Q: What is the target?

A: It is a bacterial protein of the DUF4286 family, possibly a single domain of it. The binder is an antibody Fv, aimed at a mostly helical site.

Q: The target sequence is: MSLYYIISCDAVPGEEENLDEFLSQRAVPFWVSQPGVRAVQVLGTILSDDSKRLIIIEVADLEDLERIQAQREHRHLRRQLLAYAGHATSQIYYTVAFVSAP
The starting binder is: VH: QVQLLQSGAELVRPGSSVKISCKASGYTFTDYPMHWVKQRPGQGLEWIGQIYLKRGRIHYNGNFRDKATLTADKSSSTAYMHLSSLTSEDSAVYFCARSLQLYGPLAYWGQGTLVTVSA VL: DIQMTQSPASLSVSVGETVTITCRASENIYASLIWYQQKQGKSPQLLVYAARRLADGVPSRFSGSGSGTQYSLKINSLQSEDFGSYYCQHSYKRPYTFGAGTKLEIK

Backbone model:
Amino acid sequence: MSLYYIISCDAVPGEEENLDEFLSQRAVPFWVSQPGVRAVQVLGTILSDDSKRLIIIEVADLEDLERIQAQREHRHLRRQLLAYAGHATSQIYYTVAFVSAP
Amino acid sequence: QVQLLQSGAELVRPGSSVKISCKASGYTFTDYPMHWVKQRPGQGLEWIGQIYLKRGRIHYNGNFRDKATLTADKSSSTAYMHLSSLTSEDSAVYFCARSLQLYGPLAYWGQGTLVTVSA
Amino acid sequence: DIQMTQSPASLSVSVGETVTITCRASENIYASLIWYQQKQGKSPQLLVYAARRLADGVPSRFSGSGSGTQYSLKINSLQSEDFGSYYCQHSYKRPYTFGAGTKLEIK
Repeated sequence: MSLYYIISCDAVPGEEENLDEFLSQRAVPFWVSQPGVRAVQVLGTILSDDSKRLIIIEVADLEDLERIQAQREHRHLRRQLLAYAGHATSQIYYTVAFVSAP
Repeated sequence: QVQLLQSGAELVRPGSSVKISCKASGYTFTDYPMHWVKQRPGQGLEWIGQIYLKRGRIHYNGNFRDKATLTADKSSSTAYMHLSSLTSEDSAVYFCARSLQLYGPLAYWGQGTLVTVSA
Repeated sequence: DIQMTQSPASLSVSVGETVTITCRASENIYASLIWYQQKQGKSPQLLVYAARRLADGVPSRFSGSGSGTQYSLKINSLQSEDFGSYYCQHSYKRPYTFGAGTKLEIK
């Protein structure tokens, strides 16, 4: 059963496109290349200001997540994120329920 | 399915200009950047730039900033690249390409447009 | 600009052999490495992205690897349809430069 590492952040005003480029071109390839990562998704909001982003990283287990977070590259990418978002929070989730629609 | 259809081959004189078109279908045209790539005969690939209508952004490789101008027409789902002041160095096949998702690798390519610059 | 050094420039090999092509970036690109295949007279086609992820429909005999500045594409049990040119590209920051290419020819 997968775990979900979810990062919520807000773009620095005026940096929304640079944040999206950073997330999609740098952060996503790093995460999705790592053993144990099953998927990476970056979401924005609609019907509101376009500053919020949700980064959802599906990992096989906590050991994989901890190994990735210990890497120098991860620390460098998180530092770079703060240039575009100014702040980020994260949590680790497990699945309570999942049913796909036909 | 995503399809990119480019305009036909061009034979032009030095000092002139040319405009290449890339008509997109199978997706919402404004939601994805369109990229342009140059390939000289027998040589590698060179990224020219991208145009992204949803965000109103255009980015160029510095080597092409004074050579290429990227535009697009939302109503016809067509991207354009204008090449100015042509020299023999501009003789190449030019591709339009779309990323796999909003950003990322170039997954969908046009068939290419051959531009030949000769005196 | 990030320079992509691809090697070898060409290989002459037989069907069934195993091939490794390498690509070195002039700085850390954090696995933002892409491989394309281009057959003669055709458009490039996406093969591998994010260093090791196979694009849909790509045979499992292809595999990508690497991190930091060093990346590789491996083709196990080469098939006749695998001959052509291979290019790496980074997508880390603009401009998104390509390697010079590797031409894979029948021995």
Where do they meet?

A: Mainly along target residues E17 to S33, with E73, H76, L77 and Q80 alongside. Binder residues carry H: or L: for the heavy or light chain, numbered sequentially along each; unprefixed residues are the target's. All structures and binding changes here are computed, not measured. Each design is compared with the incumbent, the best so far.

Q: Do L:Y30G and L:S32Y, in CDR-L1, reduce how well the binder holds the target?

A: Yes, the predicted hold is reduced, and no reliable pose emerges. L:Y30 lies against E73, H76 and L77 and hydrogen-bonds to H76 and the F30 backbone, while L:S32 bonds to the Q25 backbone beside P29. Glycine removes a broad surface and tyrosine may crowd the serine's space; either could be responsible.

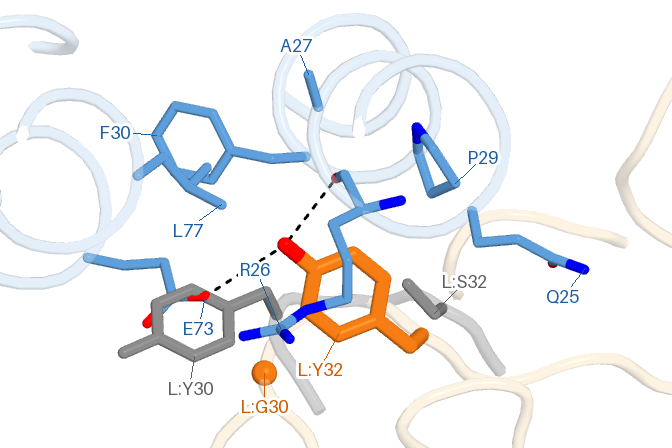
L:Y30G and L:S32Y near Q25, P29, F30, E73 and L77, with old side chains gray, new ones orange and target residues blue. In every panel, a dashed line is a polar contact in that particular model; the text follows the consensus of the predictions, so the two can differ.

Q: Do H:P33V in CDR-H1 and L:I29L in CDR-L1 impair binding?

A: No, they greatly improve predicted binding, and this design becomes the incumbent. Neither position steadily touches the target, before or after. Elsewhere, H:Q50 gains a hydrogen bond to E21, H:Y103 gains one to E17, and H:Y52 settles against E17. The loops may be better seated, though neither mutation can be credited alone.

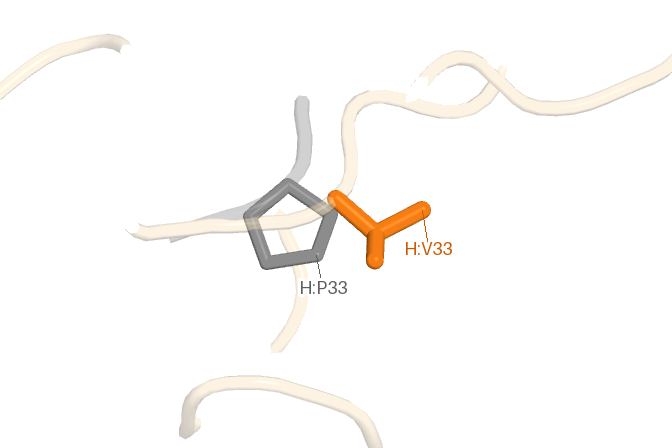
H:P33V, with no target residue close enough to draw.

Q: Is the binder improved by L:S32T?

A: It appears not; predicted binding worsens. Threonine still touches P29 but loses the bond to the Q25 backbone, despite having a hydroxyl. The H:Y103 bond to E17, the L:N28 bond to E73 and L:Y30's contact with L77 also go. The extra methyl probably fits poorly this close to the target's backbone.

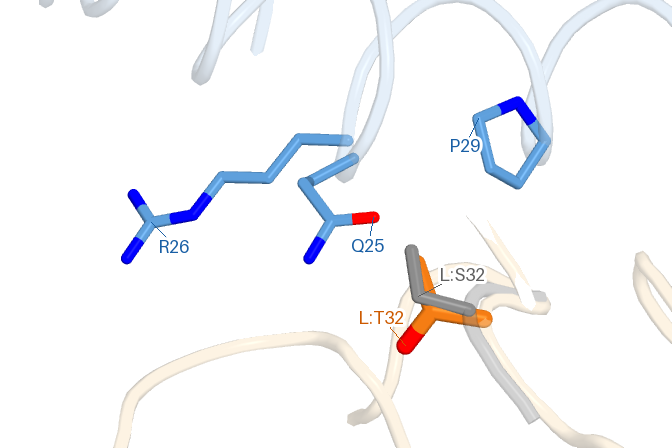
L:S32T beside Q25, R26 and P29.

Q: Do H:Y103N in CDR-H3 and L:S32I loosen the hold?

A: Yes, the modelled hold is far weaker, with no dependable placement. In the incumbent, H:Y103 bonds to E17 and spreads over D20, E21, S24 and Q25. Asparagine offers less surface, and isoleucine puts a branched hydrocarbon where serine supplies a hydrogen bond. Their effects cannot be separated here.

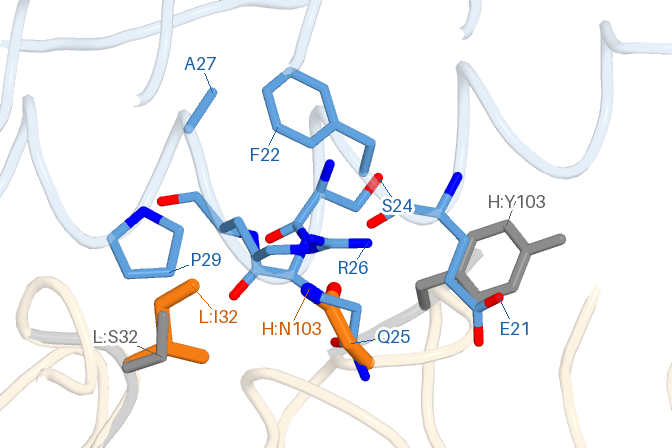
H:Y103N and L:S32I laid onto the incumbent's pose, near E21, S24, Q25 and P29.

Q: Does H:D31N, in CDR-H1, impair binding?

A: No; predicted binding is left about the same, and the incumbent stays. Neither side chain makes steady contact with the target, which may be why removing the charge matters little. L:Y96 gains a hydrogen bond to Q25 without evident benefit.

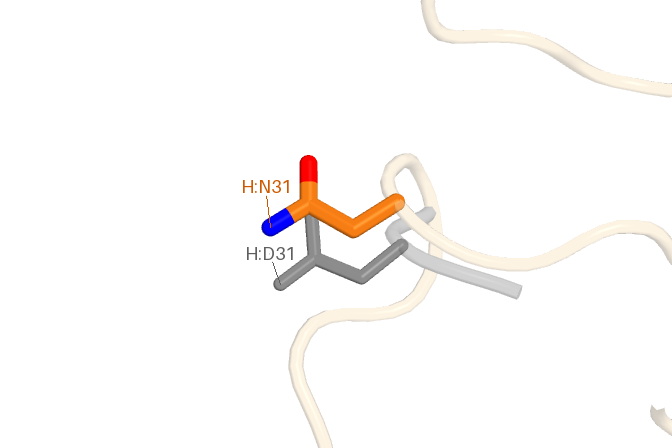
H:D31N, with no target residue within drawing range.

Q: Is the binder improved by L:Y96L, in CDR-L3?

A: It appears not; predicted binding is much worse, and the pose becomes uncertain. The tyrosine hydrogen-bonds to E21, which leucine's side chain cannot do. This suggests that the carboxylate needs a polar partner here, though the ring's shape may matter too.

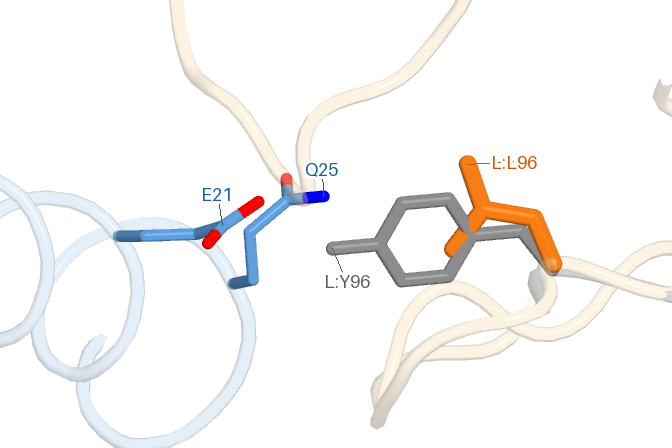
L:Y96L laid onto the incumbent's pose, near E21 and Q25.

Q: Do H:Y103R and L:S32I reduce the binder's grip?

A: Yes, the predicted grip falls sharply, and no trustworthy complex forms. Arginine might seem suited to acidic E17, D20 and E21, but it gives up the tyrosine's flat surface. Isoleucine again removes the hydroxyl that bonds to Q25, making it a shared suspect in both designs that carry it.

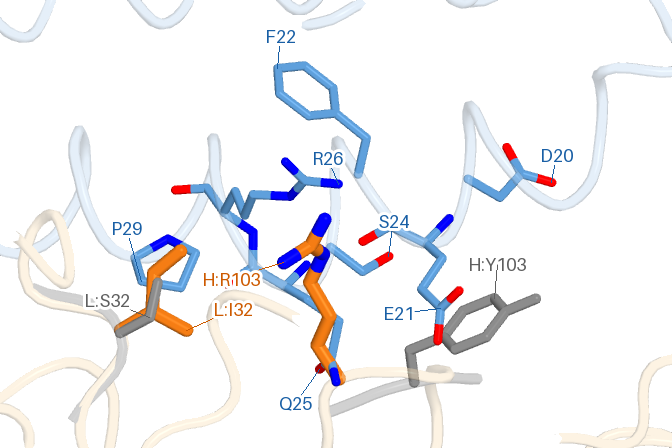
H:Y103R and L:S32I laid onto the incumbent's pose, near D20, E21, Q25 and P29.

Q: Do H:R55Q in CDR-H2 and L:S32W impair binding?

A: Yes, predicted binding is severely impaired, without a convincing pose. H:R55 touches E17 and forms a salt bridge with D50, though it also lies near positively charged R53. Glutamine removes both attraction and repulsion. Tryptophan probably cannot fit the serine's space by Q25 and P29, but this pair does not isolate that effect.

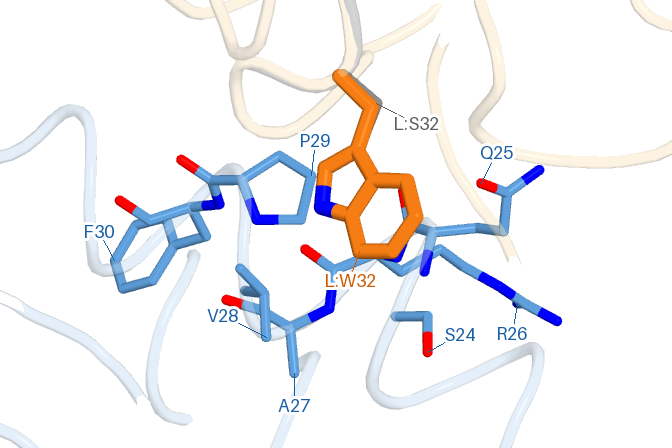
L:S32W laid onto the incumbent's pose, near Q25, R26, P29 and F30.

Q: Is the binder improved by L:S91T and L:Y96R, both in CDR-L3?

A: It appears not; computed binding drops steeply, and the binder has no clear placement. L:S91 only grazes Q25, while L:Y96 bonds to E21. Arginine could in principle pair with that glutamate, but complementary charge is evidently not enough in this combination.

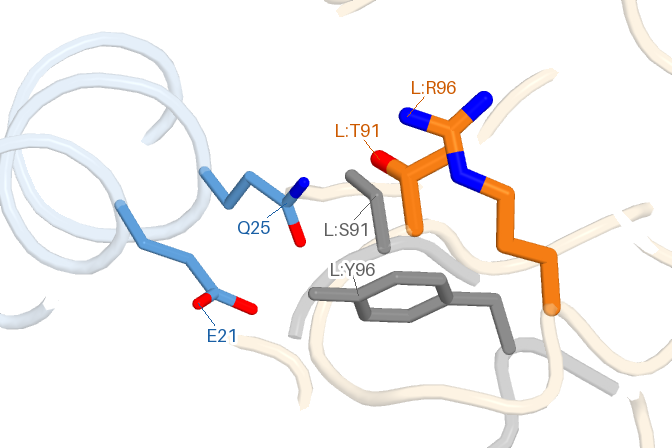
L:S91T and L:Y96R near E21 and Q25.

Q: Does H:S99T, in CDR-H3, weaken the hold?

A: No, the predicted hold becomes firmer, giving a new incumbent. Neither serine nor threonine has a steady target contact, yet Q25 gains hydrogen bonds from the L:S91 backbone and L:Y96. The added methyl may help brace the neighbouring loops around Q25.

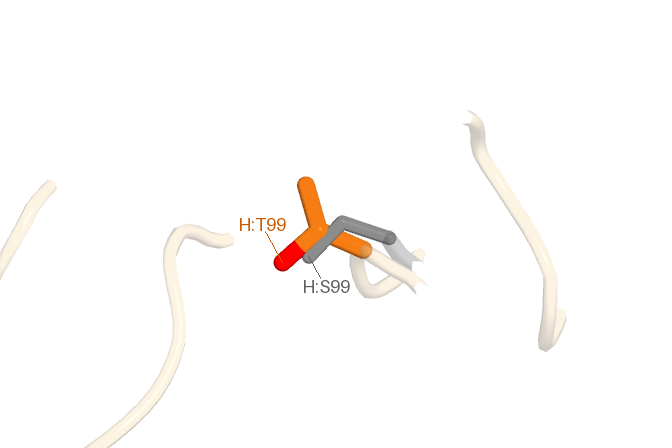
H:S99T, with no target residue near enough to show.

Q: Does L:A31G, in CDR-L1, impair binding?

A: Yes, predicted binding is badly impaired. Both alanine and glycine only brush P29 and S33, so local contacts do not explain it. However, the Q25 bonds from L:S91 and L:Y96 disappear. Glycine may make the loop too flexible between L:Y30 and L:S32.

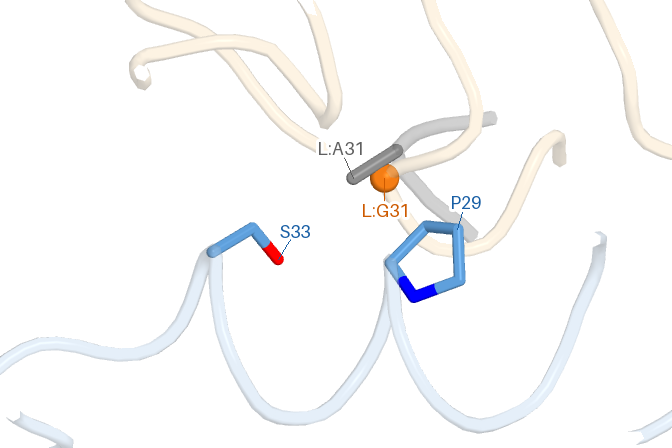
L:A31G beside P29 and S33.

Q: Is the binder improved by H:R55H and L:S91V?

A: It appears not; predicted binding hardly changes, so the incumbent remains. Histidine gives up the salt bridge with D50 and just skims E17. Valine keeps the backbone bond to Q25 and adds packing against it. Either both mutations are tolerated or their effects cancel.

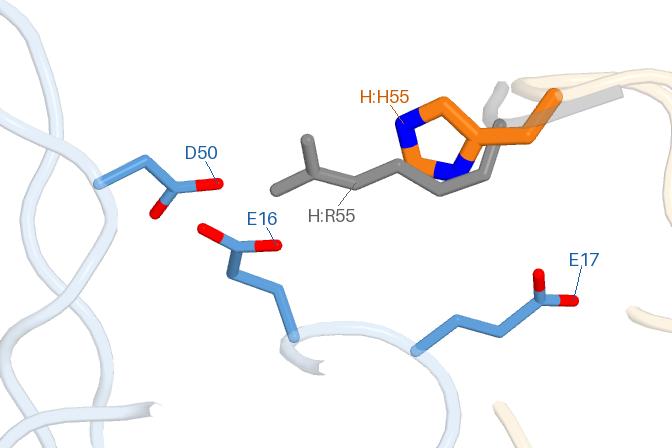
H:R55H near E16, E17 and D50.

Q: Do H:D31N and L:S91G reduce how well the binder holds on?

A: No, the modelled hold is firmer, and both pass into the new incumbent. H:N31 has no steady target contact. L:G91 keeps the bond to Q25, which uses the backbone and needs no side chain, while L:Y96 loses its Q25 bond. The contacts do not explain the gain. H:D31N alone was neutral on an earlier incumbent, which points toward the glycine without isolating it.

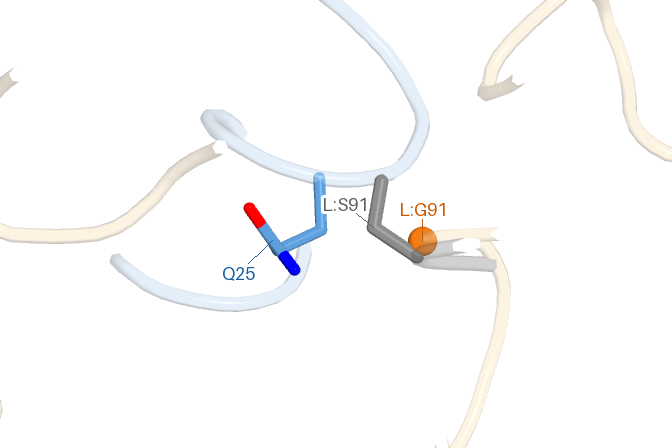
L:S91G beside Q25.

Q: Do L:Y30W and L:Y92L, in CDR-L1 and CDR-L3, impair binding?

A: Yes, predicted binding is heavily impaired. Tryptophan touches R26, E73 and H76 but loses the bonds to F30 and H76 and the packing on F30 and L77. Leucine stays against R26 but loses the bonds to R26 and Q80. L:N28 also releases E73, and an H:R55 salt bridge to D50 does not compensate. Hydrophobic bulk seems a poor substitute for this pair of hydrogen-bonding tyrosines.

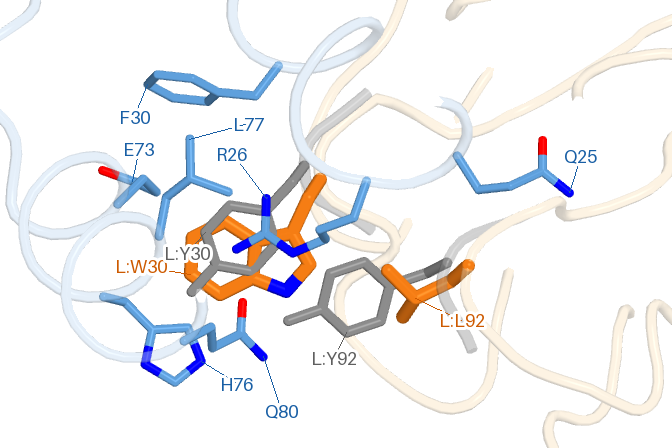
L:Y30W and L:Y92L among R26, F30, E73, H76, L77 and Q80.

Q: Is the binder improved by L:Y92K and L:Y96R?

A: It appears not; predicted binding is far worse. L:R96 replaces the hydrogen bond to E21 with a salt bridge, but L:K92 places a positive charge beside R26 and loses the bonds to R26 and Q80. Q25 loses its bonds to the H:G104 and L:G91 backbones, and H:Y52 leaves E17. Repulsion and a disturbed fit plausibly outweigh the new ion pair.

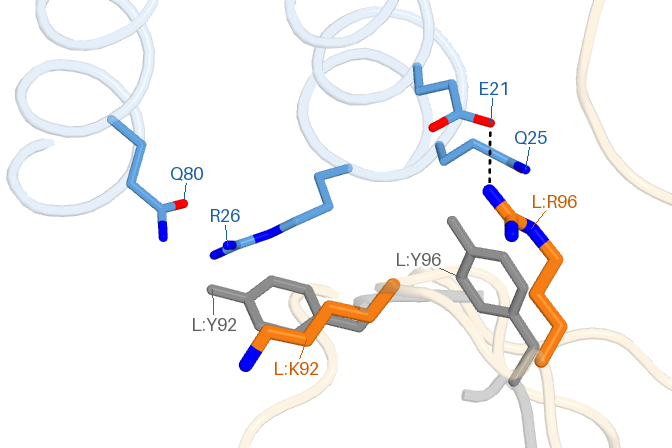
L:Y92K and L:Y96R near E21, Q25, R26 and Q80.

Q: Does L:S32V lessen the hold?

A: Yes, the predicted hold is greatly reduced. Valine touches R26 and P29 but cannot make serine's bond to the Q25 backbone. L:Y30 loses its bond and packing with F30, and H:Y103 comes off Q25. Every replacement tried here is larger than serine and appears only in worse designs, suggesting a tight space that needs a well-aimed hydroxyl.

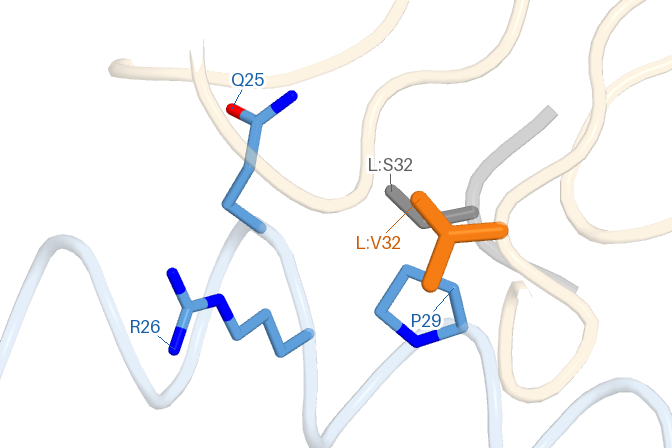
L:S32V beside Q25, R26 and P29.

Q: Does H:Y103T impair binding?

A: No; predicted binding is essentially intact, and the incumbent stays. The tyrosine bonds to the E17 backbone and covers D20, E21, S24 and Q25. Threonine instead bonds to S24 and Q25 and still rests on Q25. H:Y52 picks up E21 and H:L102 meets D20, while L:R53 leaves V32. New contacts seem to make up for the ring, adding to the suspicion that L:S32I drove the losses in the earlier H:Y103 designs.

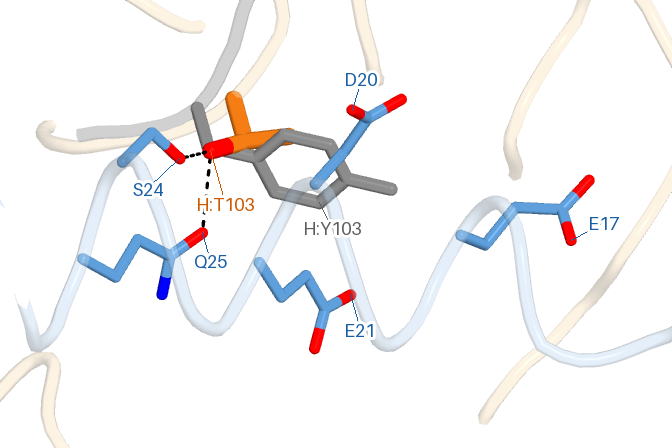
H:Y103T near E17, D20, E21, S24 and Q25.

Q: Which design is best overall?

A: The one carrying H:D31N, H:P33V, H:S99T, L:I29L and L:S91G. It is predicted to bind far better than the start, with a confidently modelled interface.
Its sequence is: VH: QVQLLQSGAELVRPGSSVKISCKASGYTFTNYVMHWVKQRPGQGLEWIGQIYLKRGRIHYNGNFRDKATLTADKSSSTAYMHLSSLTSEDSAVYFCARTLQLYGPLAYWGQGTLVTVSA VL: DIQMTQSPASLSVSVGETVTITCRASENLYASLIWYQQKQGKSPQLLVYAARRLADGVPSRFSGSGSGTQYSLKINSLQSEDFGSYYCQHGYKRPYTFGAGTKLEIK

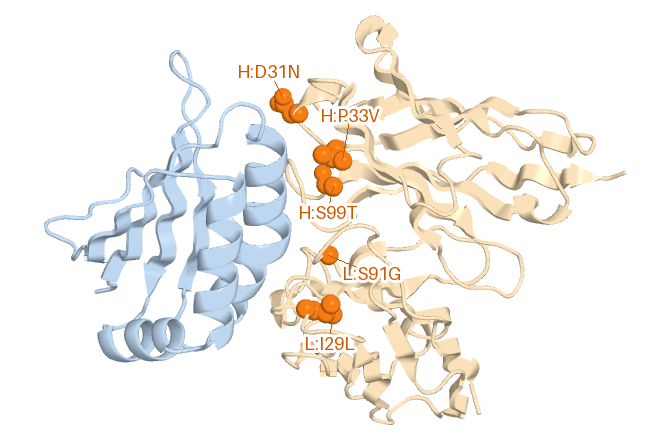
The final complex, with the target pale blue, the binder pale orange and side chains that differ from the start as orange spheres.

Q: What does this target want from a binder?

A: The predictions favor hydrogen-bond donors and positive charge facing its glutamates: H:Y52, H:R55 and H:R57 at E17, and H:Q50, L:R94 and L:Y96 at E21. Q25 is held by the H:G104 and L:G91 backbones and the small hydroxyl side chain of L:S32. Tyrosines suit L:Y30, against F30, E73, H76 and L77, and L:Y92, against R26 and Q80. H:Y103 can be threonine, and H:R55 may be replaceable.

They disfavor anything larger at L:S32, glycine at L:A31 and leucine at L:Y96. Designs with arginine at L:Y96 or lysine facing R26 also fare poorly, though those mutations appear only in pairs. The predicted gains come from modest changes to side chains with little or no target contact, which probably help position the residues that carry the interface.